# A nanobody against a DUF4440 domain-containing protein

The target was a DUF4440 domain-containing protein from an unclassified Oleiphilus.

Target sequence: MKRSFRRFLFLALCVLPWVTPLQAEDFNSLKRAKLTEAQSVNQLKYMMVKGFDRIKKEVVKNGSFPPFGLTLSPDAEFKAVIPDIEAKLPSQVVLVKLAESMAAIAQTRSMWAVGIMYIRAIKRDDGTYVQRIIVMTEHIAGWARHWAYPFKMEDGEFKLGTPQELEVKPVYFTKK

Starting nanobody sequence: EVQLVESGGGLVQAGGSLRLSCVASGIDPDDYNLAWYRQPPGNERDWVATIDVVRTNYADSVKGRFTVSRDNAKNTLYLQMNSLEPEDTATYYCWDSNSFIWGQGTLVTVSS

Here is the predicted structure of the unmutated complex.
Amino acid sequence: MKRSFRRFLFLALCVLPWVTPLQAEDFNSLKRAKLTEAQSVNQLKYMMVKGFDRIKKEVVKNGSFPPFGLTLSPDAEFKAVIPDIEAKLPSQVVLVKLAESMAAIAQTRSMWAVGIMYIRAIKRDDGTYVQRIIVMTEHIAGWARHWAYPFKMEDGEFKLGTPQELEVKPVYFTKK
Amino acid sequence: EVQLVESGGGLVQAGGSLRLSCVASGIDPDDYNLAWYRQPPGNERDWVATIDVVRTNYADSVKGRFTVSRDNAKNTLYLQMNSLEPEDTATYYCWDSNSFIWGQGTLVTVSS
């Protein structure tokens, strides 16, 4: 059966449960046990919205963006993760380093979600290229979602198309 | 489902040539984003060559000696390695950036 994620729920993630001081191991276990599906979905959506806000800025300014990571903390703090590697290297090289960094962050189990955003190109028959923004996200509660977004610049405005959902299984938070 | 299987590794004398293959099932011929990596004994995995629908790139240490190519009809990525040096001894891996999947690797040993 194909695992399809329904269309995004664009809800604000302004509210998080109260966080008490806990040992890291107890905190992570307790947090996973208490999160509802709706809270997890909203947290992924919030992280993605923040990621696209960054992408819009970069694409409007530079016509493109280098691959970057995303984290969402239990305090709802979003951070973009820029890999410590030369930005001019091929995206395939940057993505390996970025995937290693996101896996390391996920293994601390201190974040609710991690993700990666990057561009890849598809060649058309006429020799031109169509670009897609790839979004890879994973939540500590066991959700993993991948999308491929068409995008374009139209009259100086960044526009997203309807995404294609890609099949995936969790890999960052499920490590032993 | 993407699967990557490397082959063609073995023992070769310095100055020799070897061609590695990566059979990449489940890859779209119009949407591929692939790389060769290598891991020398006792060292970290490092990139060798990249290929996507737009271009190829090479690490400085192999430029001019190695050539990456793709046969879409066979769903196969190749690495032609010429003028091999003992420093090229490593396990060579195929990587798919679209699915974030590694192959199992193939060992190349370059003897003096």

The site combined a target helix carrying Gln92, Val93, Leu95, Val96 and Ala99, the nearby loop residue Pro90, and strands bearing Tyr118, Arg120 through Lys123, Tyr129, Arg132 and Met136. The nanobody's CDR3 and framework aromatics met the helix, while CDR1 and CDR2 reached both helix and strands. Residues are numbered sequentially along each chain, without an antibody numbering scheme.

All structures and binding outcomes here were computed, not measured. Each step mutated the incumbent, the best nanobody so far, and was compared with it.

## Step 1: D52F and F100A

Asp52 in CDR2 only grazed the target's Gln92, while Phe100 in CDR3 lay against the target's Leu95, Ala99, Ile116, Tyr118 and Met136. Replacing them brought a large predicted loss, and the starting design stayed. The variant could not be placed reliably. Alanine would leave a hydrophobic patch largely uncovered, although the bulky ring at 52 may also have been responsible.

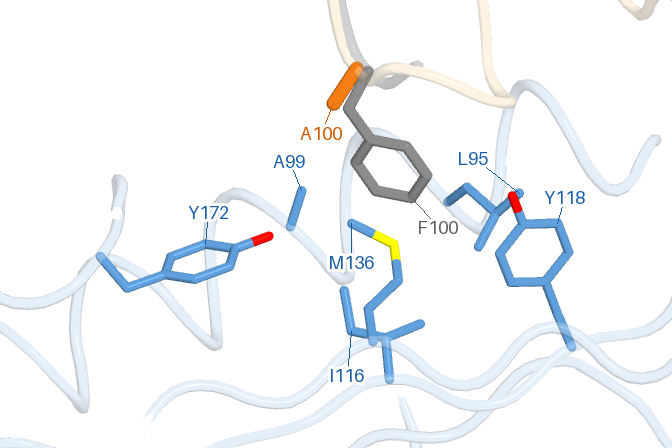
F100A, overlaid on the earlier pose, with the old side chain gray, the new one orange, and target residues including Leu95, Tyr118 and Met136 blue. Dashes in these pictures mark polar contacts in a single prediction; the text goes by what most predictions agree on, which may be fewer bonds.

## Step 2: I51D and S97I

Ile51 in CDR2 had marginal contact with the target's Gln92. Ser97 in CDR3 rested on that glutamine and hydrogen-bonded through backbone to the target's Tyr118. Computed binding went down sharply, with no credible arrangement of the complex, and both mutations were dropped. Position 51 usually faces a nanobody's core, where charge is costly, and branched isoleucine may have crowded position 97.

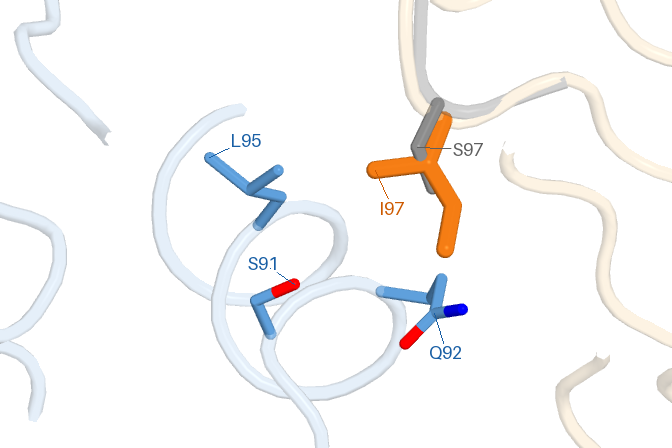
S97I, overlaid on the earlier pose, near the target's Ser91, Gln92 and Leu95.

## Step 3: N33S and N57Q

Asn33 in CDR1 leaned on the target's Gln92 and hydrogen-bonded to it, and Asn57 in CDR2 touched the target's Pro90. The variant was a better predicted binder and became the incumbent.

Ser33 kept the hydrogen bond with less bulk, and Gln57 still met the proline. The binder's Trp95 gained contact with the target's Gln92 and Leu95. A shorter residue at 33 may have let the helix settle against the tryptophan, but this step alone could not divide the credit.

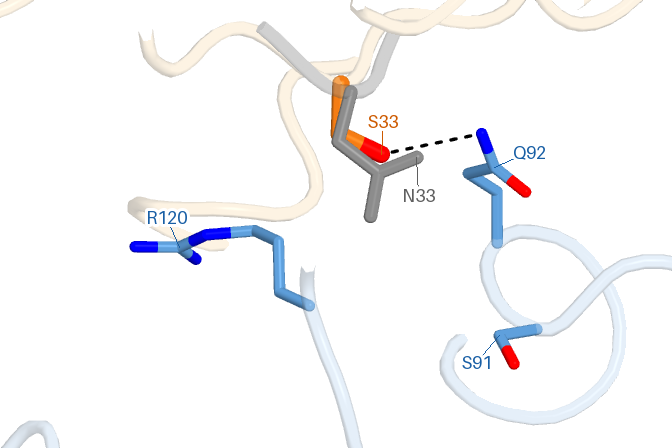
N33S beside the target's Ser91, Gln92 and Arg120.

## Step 4: S33E and S97D

Ser33 hydrogen-bonded to the target's Gln92, and Ser97 touched that residue while making its backbone bond to the target's Tyr118. With acids at both positions, predicted affinity decreased greatly, and the serines were retained.

Glu33 and Asp97 each formed a salt bridge with the target's Arg120, and the binder's Tyr37 and Thr50 gained hydrogen bonds to Gln92. However, the binder's Thr50, Val53 and Trp95 lost contact with the target's Pro90, Ala121 and Gln92, respectively. The new polar bonds probably did not repay the disturbed packing and the cost of stripping water from neighboring carboxylates.

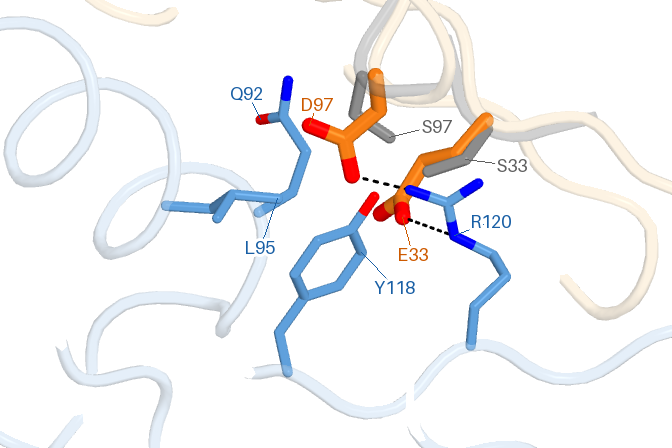
S33E and S97D among the target's Gln92, Leu95, Tyr118 and Arg120.

## Step 5: R55N and S97G

Arg55 in CDR2 had no lasting contact with the target, whereas Ser97 lay between the target's Gln92 and Tyr118. The modelled interaction got stronger, and both mutations were carried forward.

Asn55 likewise made no persistent contact. Gly97 formed a backbone hydrogen bond with the target's Arg120, which the binder's Ser33 now also touched. The binder's Asp31 lost its salt bridge to that arginine, and its Thr50 and Trp95 slipped off the target's Pro90 and Leu95. Glycine may have let the backbone approach the strands more closely, though removing a positive charge near a basic surface could also have helped.

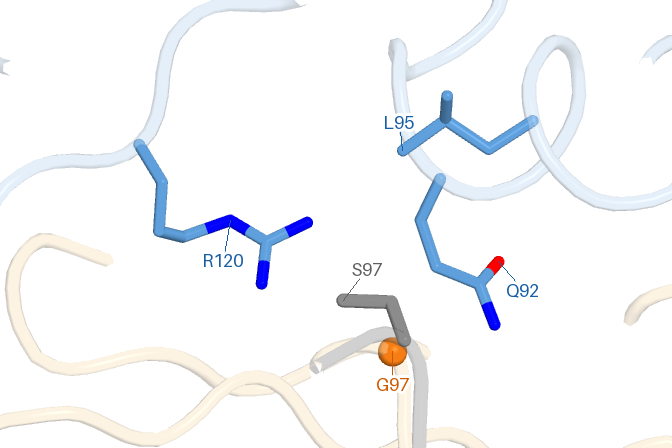
S97G near the target's Gln92, Leu95 and Arg120.

## Step 6: S33N

Ser33, now resting against the target's Arg120, was returned to asparagine. The result was a predicted loss, so serine stayed.

Asn33 touched the target's Gln92 and Arg120 and hydrogen-bonded to the glutamine. The binder's Asp31 regained its salt bridge to Arg120, and its Tyr32 made a backbone bond to the same residue. Meanwhile, Gly97 switched its backbone bond from the target's Arg120 to Tyr118, and Val53 lost the target's Tyr129. These contacts do not clearly explain the loss, but the isolated reversal suggests that serine contributed to the gain in step 3.

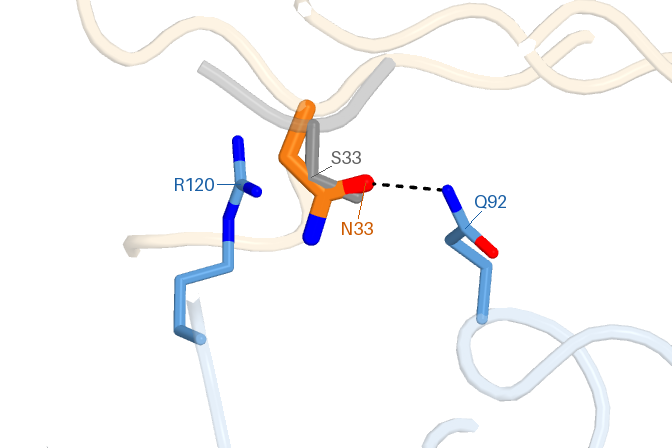
S33N beside the target's Gln92 and Arg120.

## Step 7: D30Q and S33G

Asp30 in CDR1 touched the target's Lys123, pairing with it backbone to backbone, and sat near the like-charged target residue Asp125. Ser33 contacted the target's Arg120. This pair made a much poorer predicted binder, without a dependable binding geometry, and was discarded. Any relief of charge repulsion may have been outweighed by the loss of the serine side chain or by a looser CDR1.

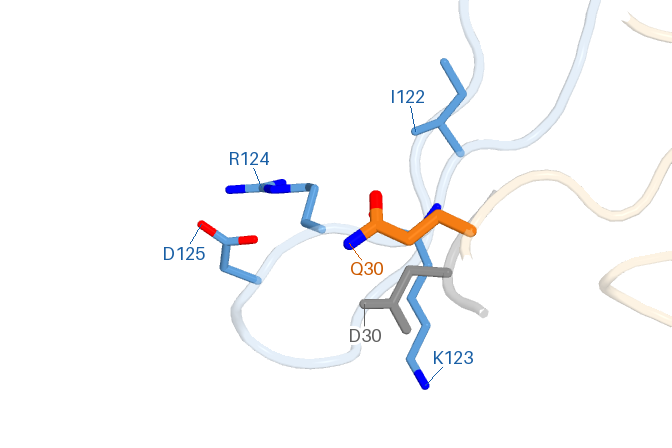
D30Q near the target's Ile122, Lys123, Arg124 and Asp125.

## Step 8: D31A and N98R

Asp31 in CDR1 touched the target's Ile122 and formed a salt bridge with its Arg132. Asn98 in CDR3 hydrogen-bonded to the target's Arg120. Predicted affinity decreased steeply, and the incumbent stood. The variant's position was uncertain, but removing an acid and adding an arginine both seem ill suited to this positively charged surface.

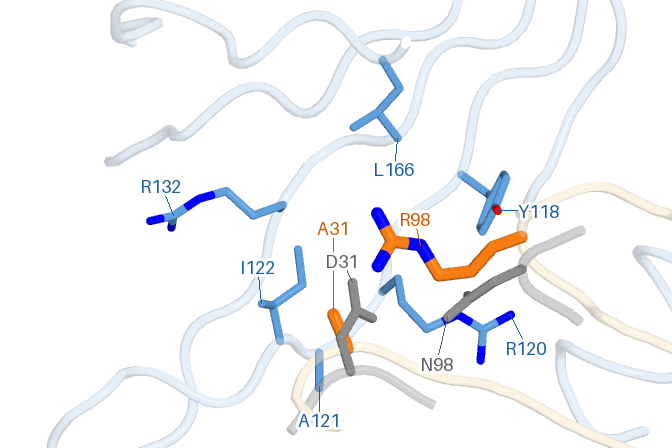
D31A and N98R by the target's Tyr118, Arg120, Ile122 and Arg132.

## Step 9: Q57N and F100Y

Gln57 lay on the target's Pro90, and Phe100 covered the target's Leu95, Ala99, Tyr118 and Met136. The modelled interaction got far weaker, and the pair was rejected. No trustworthy complex emerged. Tyrosine's hydroxyl may have found neither room nor a partner in the hydrophobic patch, although this step did not separate the mutations.

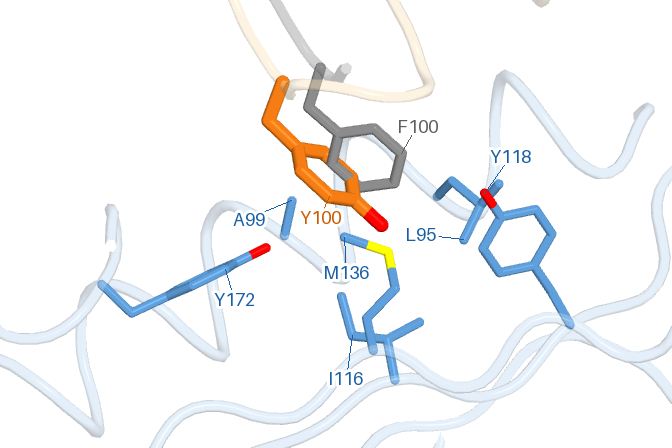
F100Y among the target's Leu95, Ala99, Tyr118 and Met136.

## Step 10: Q57N

Gln57, in contact with the target's Pro90, was shortened to asparagine on its own. Computed binding went up, and the variant became the incumbent.

Asn57 still touched the proline, and the binder's Thr50 regained contact with it. Gly97 added a backbone bond to the target's Tyr118, while Val53 lost the target's Ile122. The shorter amide probably let CDR2 sit closer around Pro90. This result also pointed to F100Y as the cause of the loss in step 9.

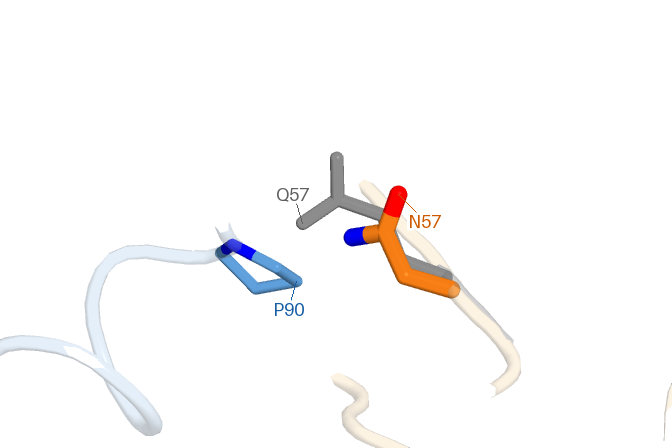
Q57N next to the target's Pro90.

## Step 11: D52N

Asp52, which only brushed the target's Gln92, was exchanged for its neutral counterpart. A large predicted loss followed, with no well-defined placement on the target, and aspartate was kept. So slight a contact does not explain the result. The carboxylate may have organized CDR2 internally or complemented the target's nearby positive charge.

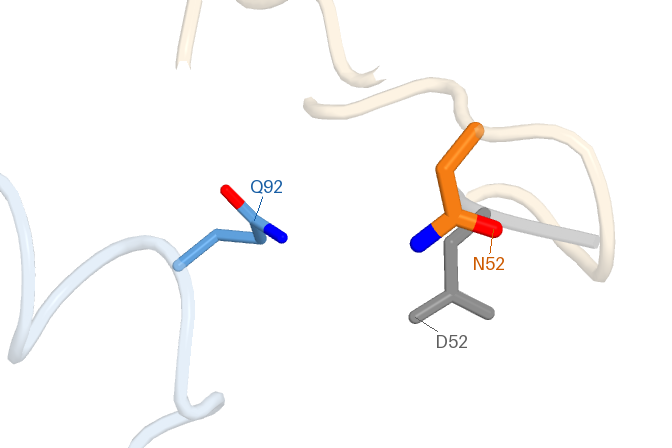
D52N near the target's Gln92.

## Step 12: T50Y

Thr50 in CDR2 fitted against the target's Pro90 and Gln92. Tyrosine made the nanobody a far poorer predicted binder and was not adopted. The binding mode was unresolved, but a large ring probably could not fit where threonine had met the start of the helix.

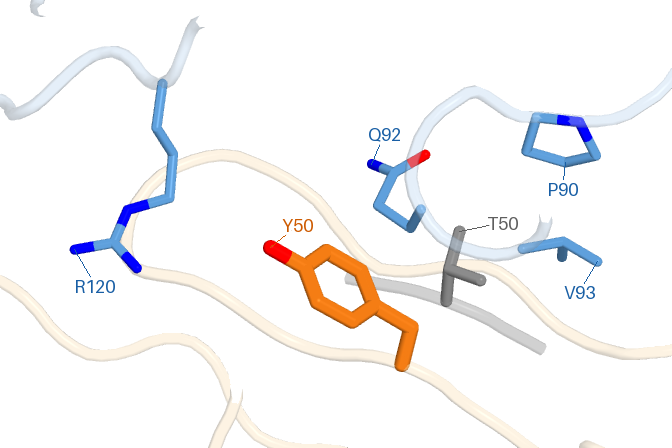
T50Y beside the target's Pro90, Gln92, Val93 and Arg120.

## Step 13: D30F and F100L

Asp30 paired through its backbone with the target's Lys123, and Phe100 occupied the target patch around Leu95 and Met136. Computed binding went down heavily, leaving the incumbent in place and the variant without a reliable orientation. Leucine is hydrophobic but may not reproduce the ring's broad, flat contact. Phenylalanine at 30, amid charged target residues, could equally have been at fault.

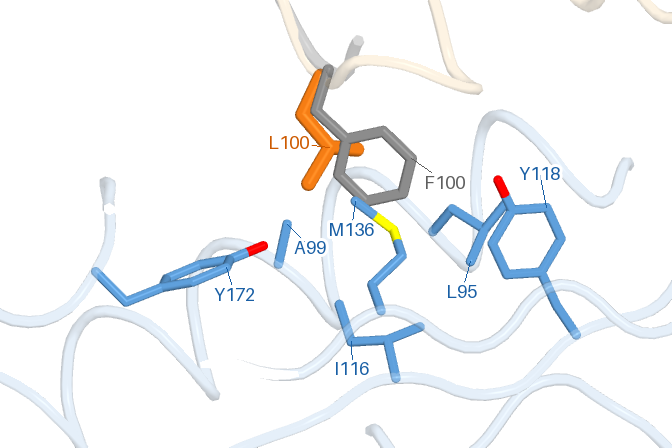
F100L, overlaid on the earlier pose, among the target's Leu95, Ala99, Tyr118 and Met136.

## Step 14: D52P and W95F

Asp52 lay at the fringe of the target's Gln92, while Trp95 in CDR3 spanned the target's Gln92, Leu95 and Val96. The mutations produced a large predicted loss and were set aside. No convincing complex was obtained. Phenylalanine would cover less of the helix, but losing Asp52 had been costly by itself, so the effect of W95F remained unknown.

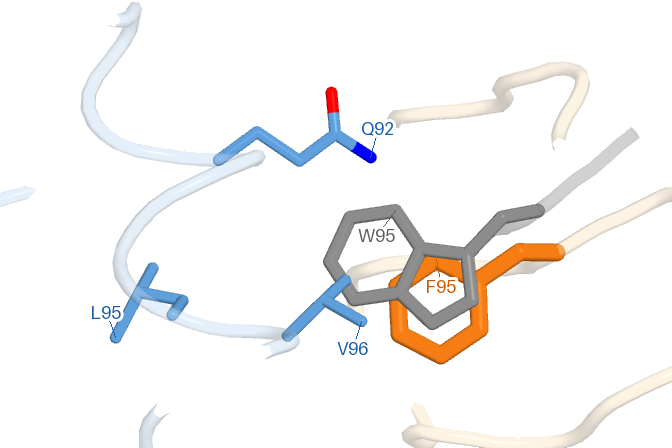
W95F against the target's Gln92, Leu95 and Val96.

## Step 15: V54F and G97Y

Val54 in CDR2 touched the target's Tyr129, and Gly97 made backbone hydrogen bonds with the target's Tyr118 and Arg120. With aromatics at both positions, the modelled interaction got much weaker, and neither was kept. The variant could not be located with confidence. A ring at 97 plausibly obstructed the close backbone approach, though Phe54 may have added its own penalty.

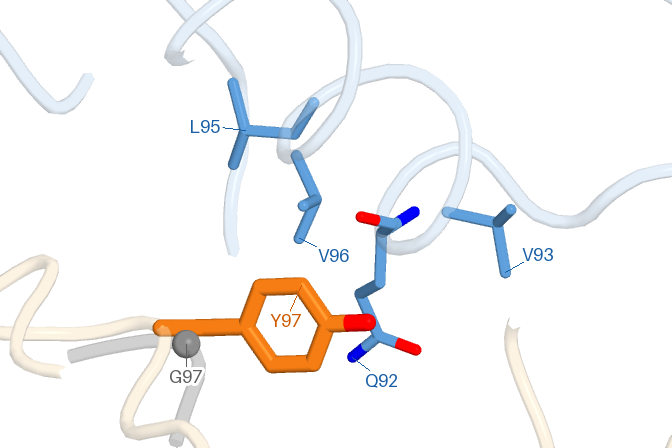
G97Y near the target's Gln92, Val93, Leu95 and Val96.

## Step 16: V53P and G97E

Val53 in CDR2 contacted the target's Ala121 and Tyr129, with a backbone hydrogen bond to the latter. Gly97 bonded to the target's Tyr118 and Arg120. Predicted affinity decreased markedly, no dependable arrangement appeared, and the incumbent remained. Proline lacks a backbone NH and could have disrupted the bond to Tyr129, while glutamate may have crowded position 97 despite the nearby arginine.

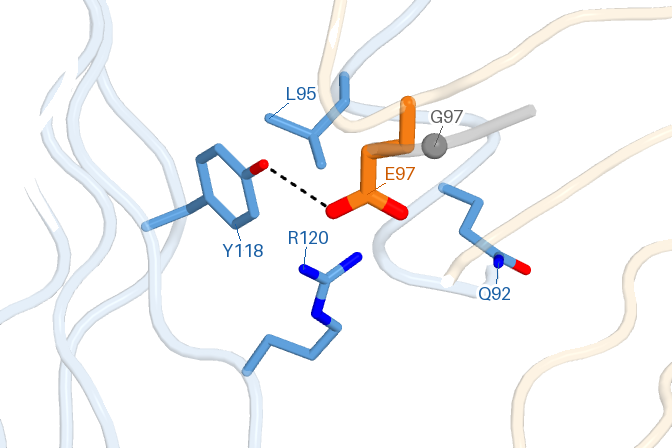
G97E among the target's Gln92, Leu95, Tyr118 and Arg120.

## Step 17: N57K and F100M

Asn57 met the target's Pro90, and Phe100 sat against the target's Leu95, Ala99, Tyr118 and Met136. The variant was a much poorer predicted binder, with an uncertain placement, and was dropped. Flexible methionine may have filled the patch less well than a rigid ring, and lysine brought length and charge where a short amide had been preferred.

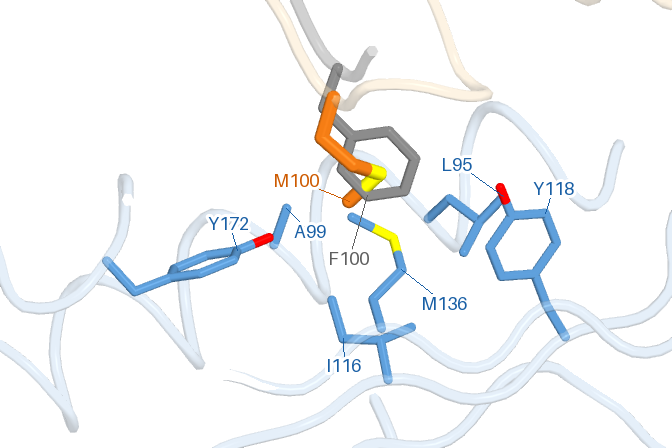
F100M among the target's Leu95, Ala99, Tyr118 and Met136.

## Step 18: D31W and D52T

Asp31 formed salt bridges with the target's Arg120 and Arg132 and touched its Ile122, while Asp52 skimmed the target's Gln92. Computed binding went far down, and both aspartates were retained. No reliable binding geometry was found. Tryptophan would forfeit the salt bridges, but the loss of Asp52 might alone have accounted for the outcome.

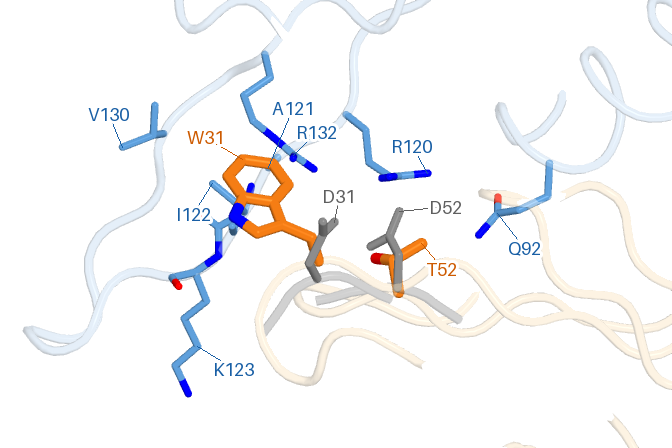
D31W and D52T, overlaid on the earlier pose, near the target's Gln92, Arg120, Ile122 and Arg132.

## The resulting design

The best design came from step 10. It carried N33S, R55N and S97G, with position 57 back at its original asparagine. It was a far better predicted binder than the starting nanobody, and its interface was modelled with confidence.

Final nanobody sequence: EVQLVESGGGLVQAGGSLRLSCVASGIDPDDYSLAWYRQPPGNERDWVATIDVVNTNYADSVKGRFTVSRDNAKNTLYLQMNSLEPEDTATYYCWDGNSFIWGQGTLVTVSS

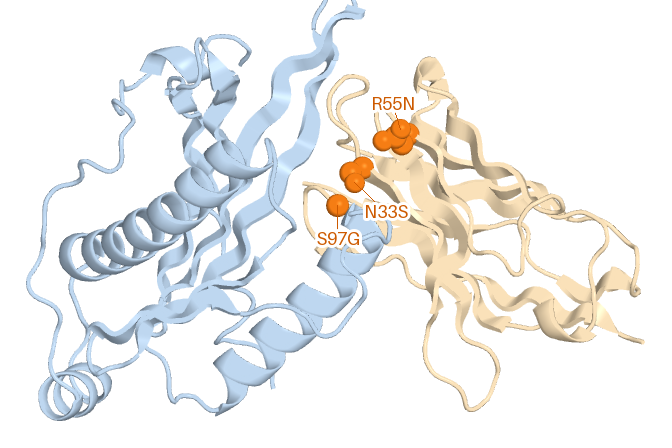
The final complex, with the target pale blue, the binder pale orange, and side chains that differ from the start as orange spheres.

## What this target wants from a binder

The predictions favored an aromatic surface against the target's helix. The binder's Phe100 covered the patch of Leu95, Ala99, Tyr118 and Met136, and every variant replacing it fared badly, with the clearest evidence against tyrosine. The binder's Trp95, Tyr37 and Trp102 gathered around the target's Val96, and its Trp47 met the target's Pro90 and Val93.

Around the target's Pro90, Gln92 and Arg120, the predictions favored compact binder residues: serine over asparagine at 33, threonine over tyrosine at 50, and asparagine over glutamine at 57. Glycine at 97, introduced together with Asn55, bonded through its backbone to the target's strands, as did the binder's Asp30 and Val53.

The favored design also offered Asp31 and Asn98 to the target's arginines and kept Asp52, whose charge appeared to matter despite minimal contact. The predictions argued against bulk at 50 or 97, against neutralizing Asp52, and against adding acids at 33 and 97 together, even when they formed salt bridges.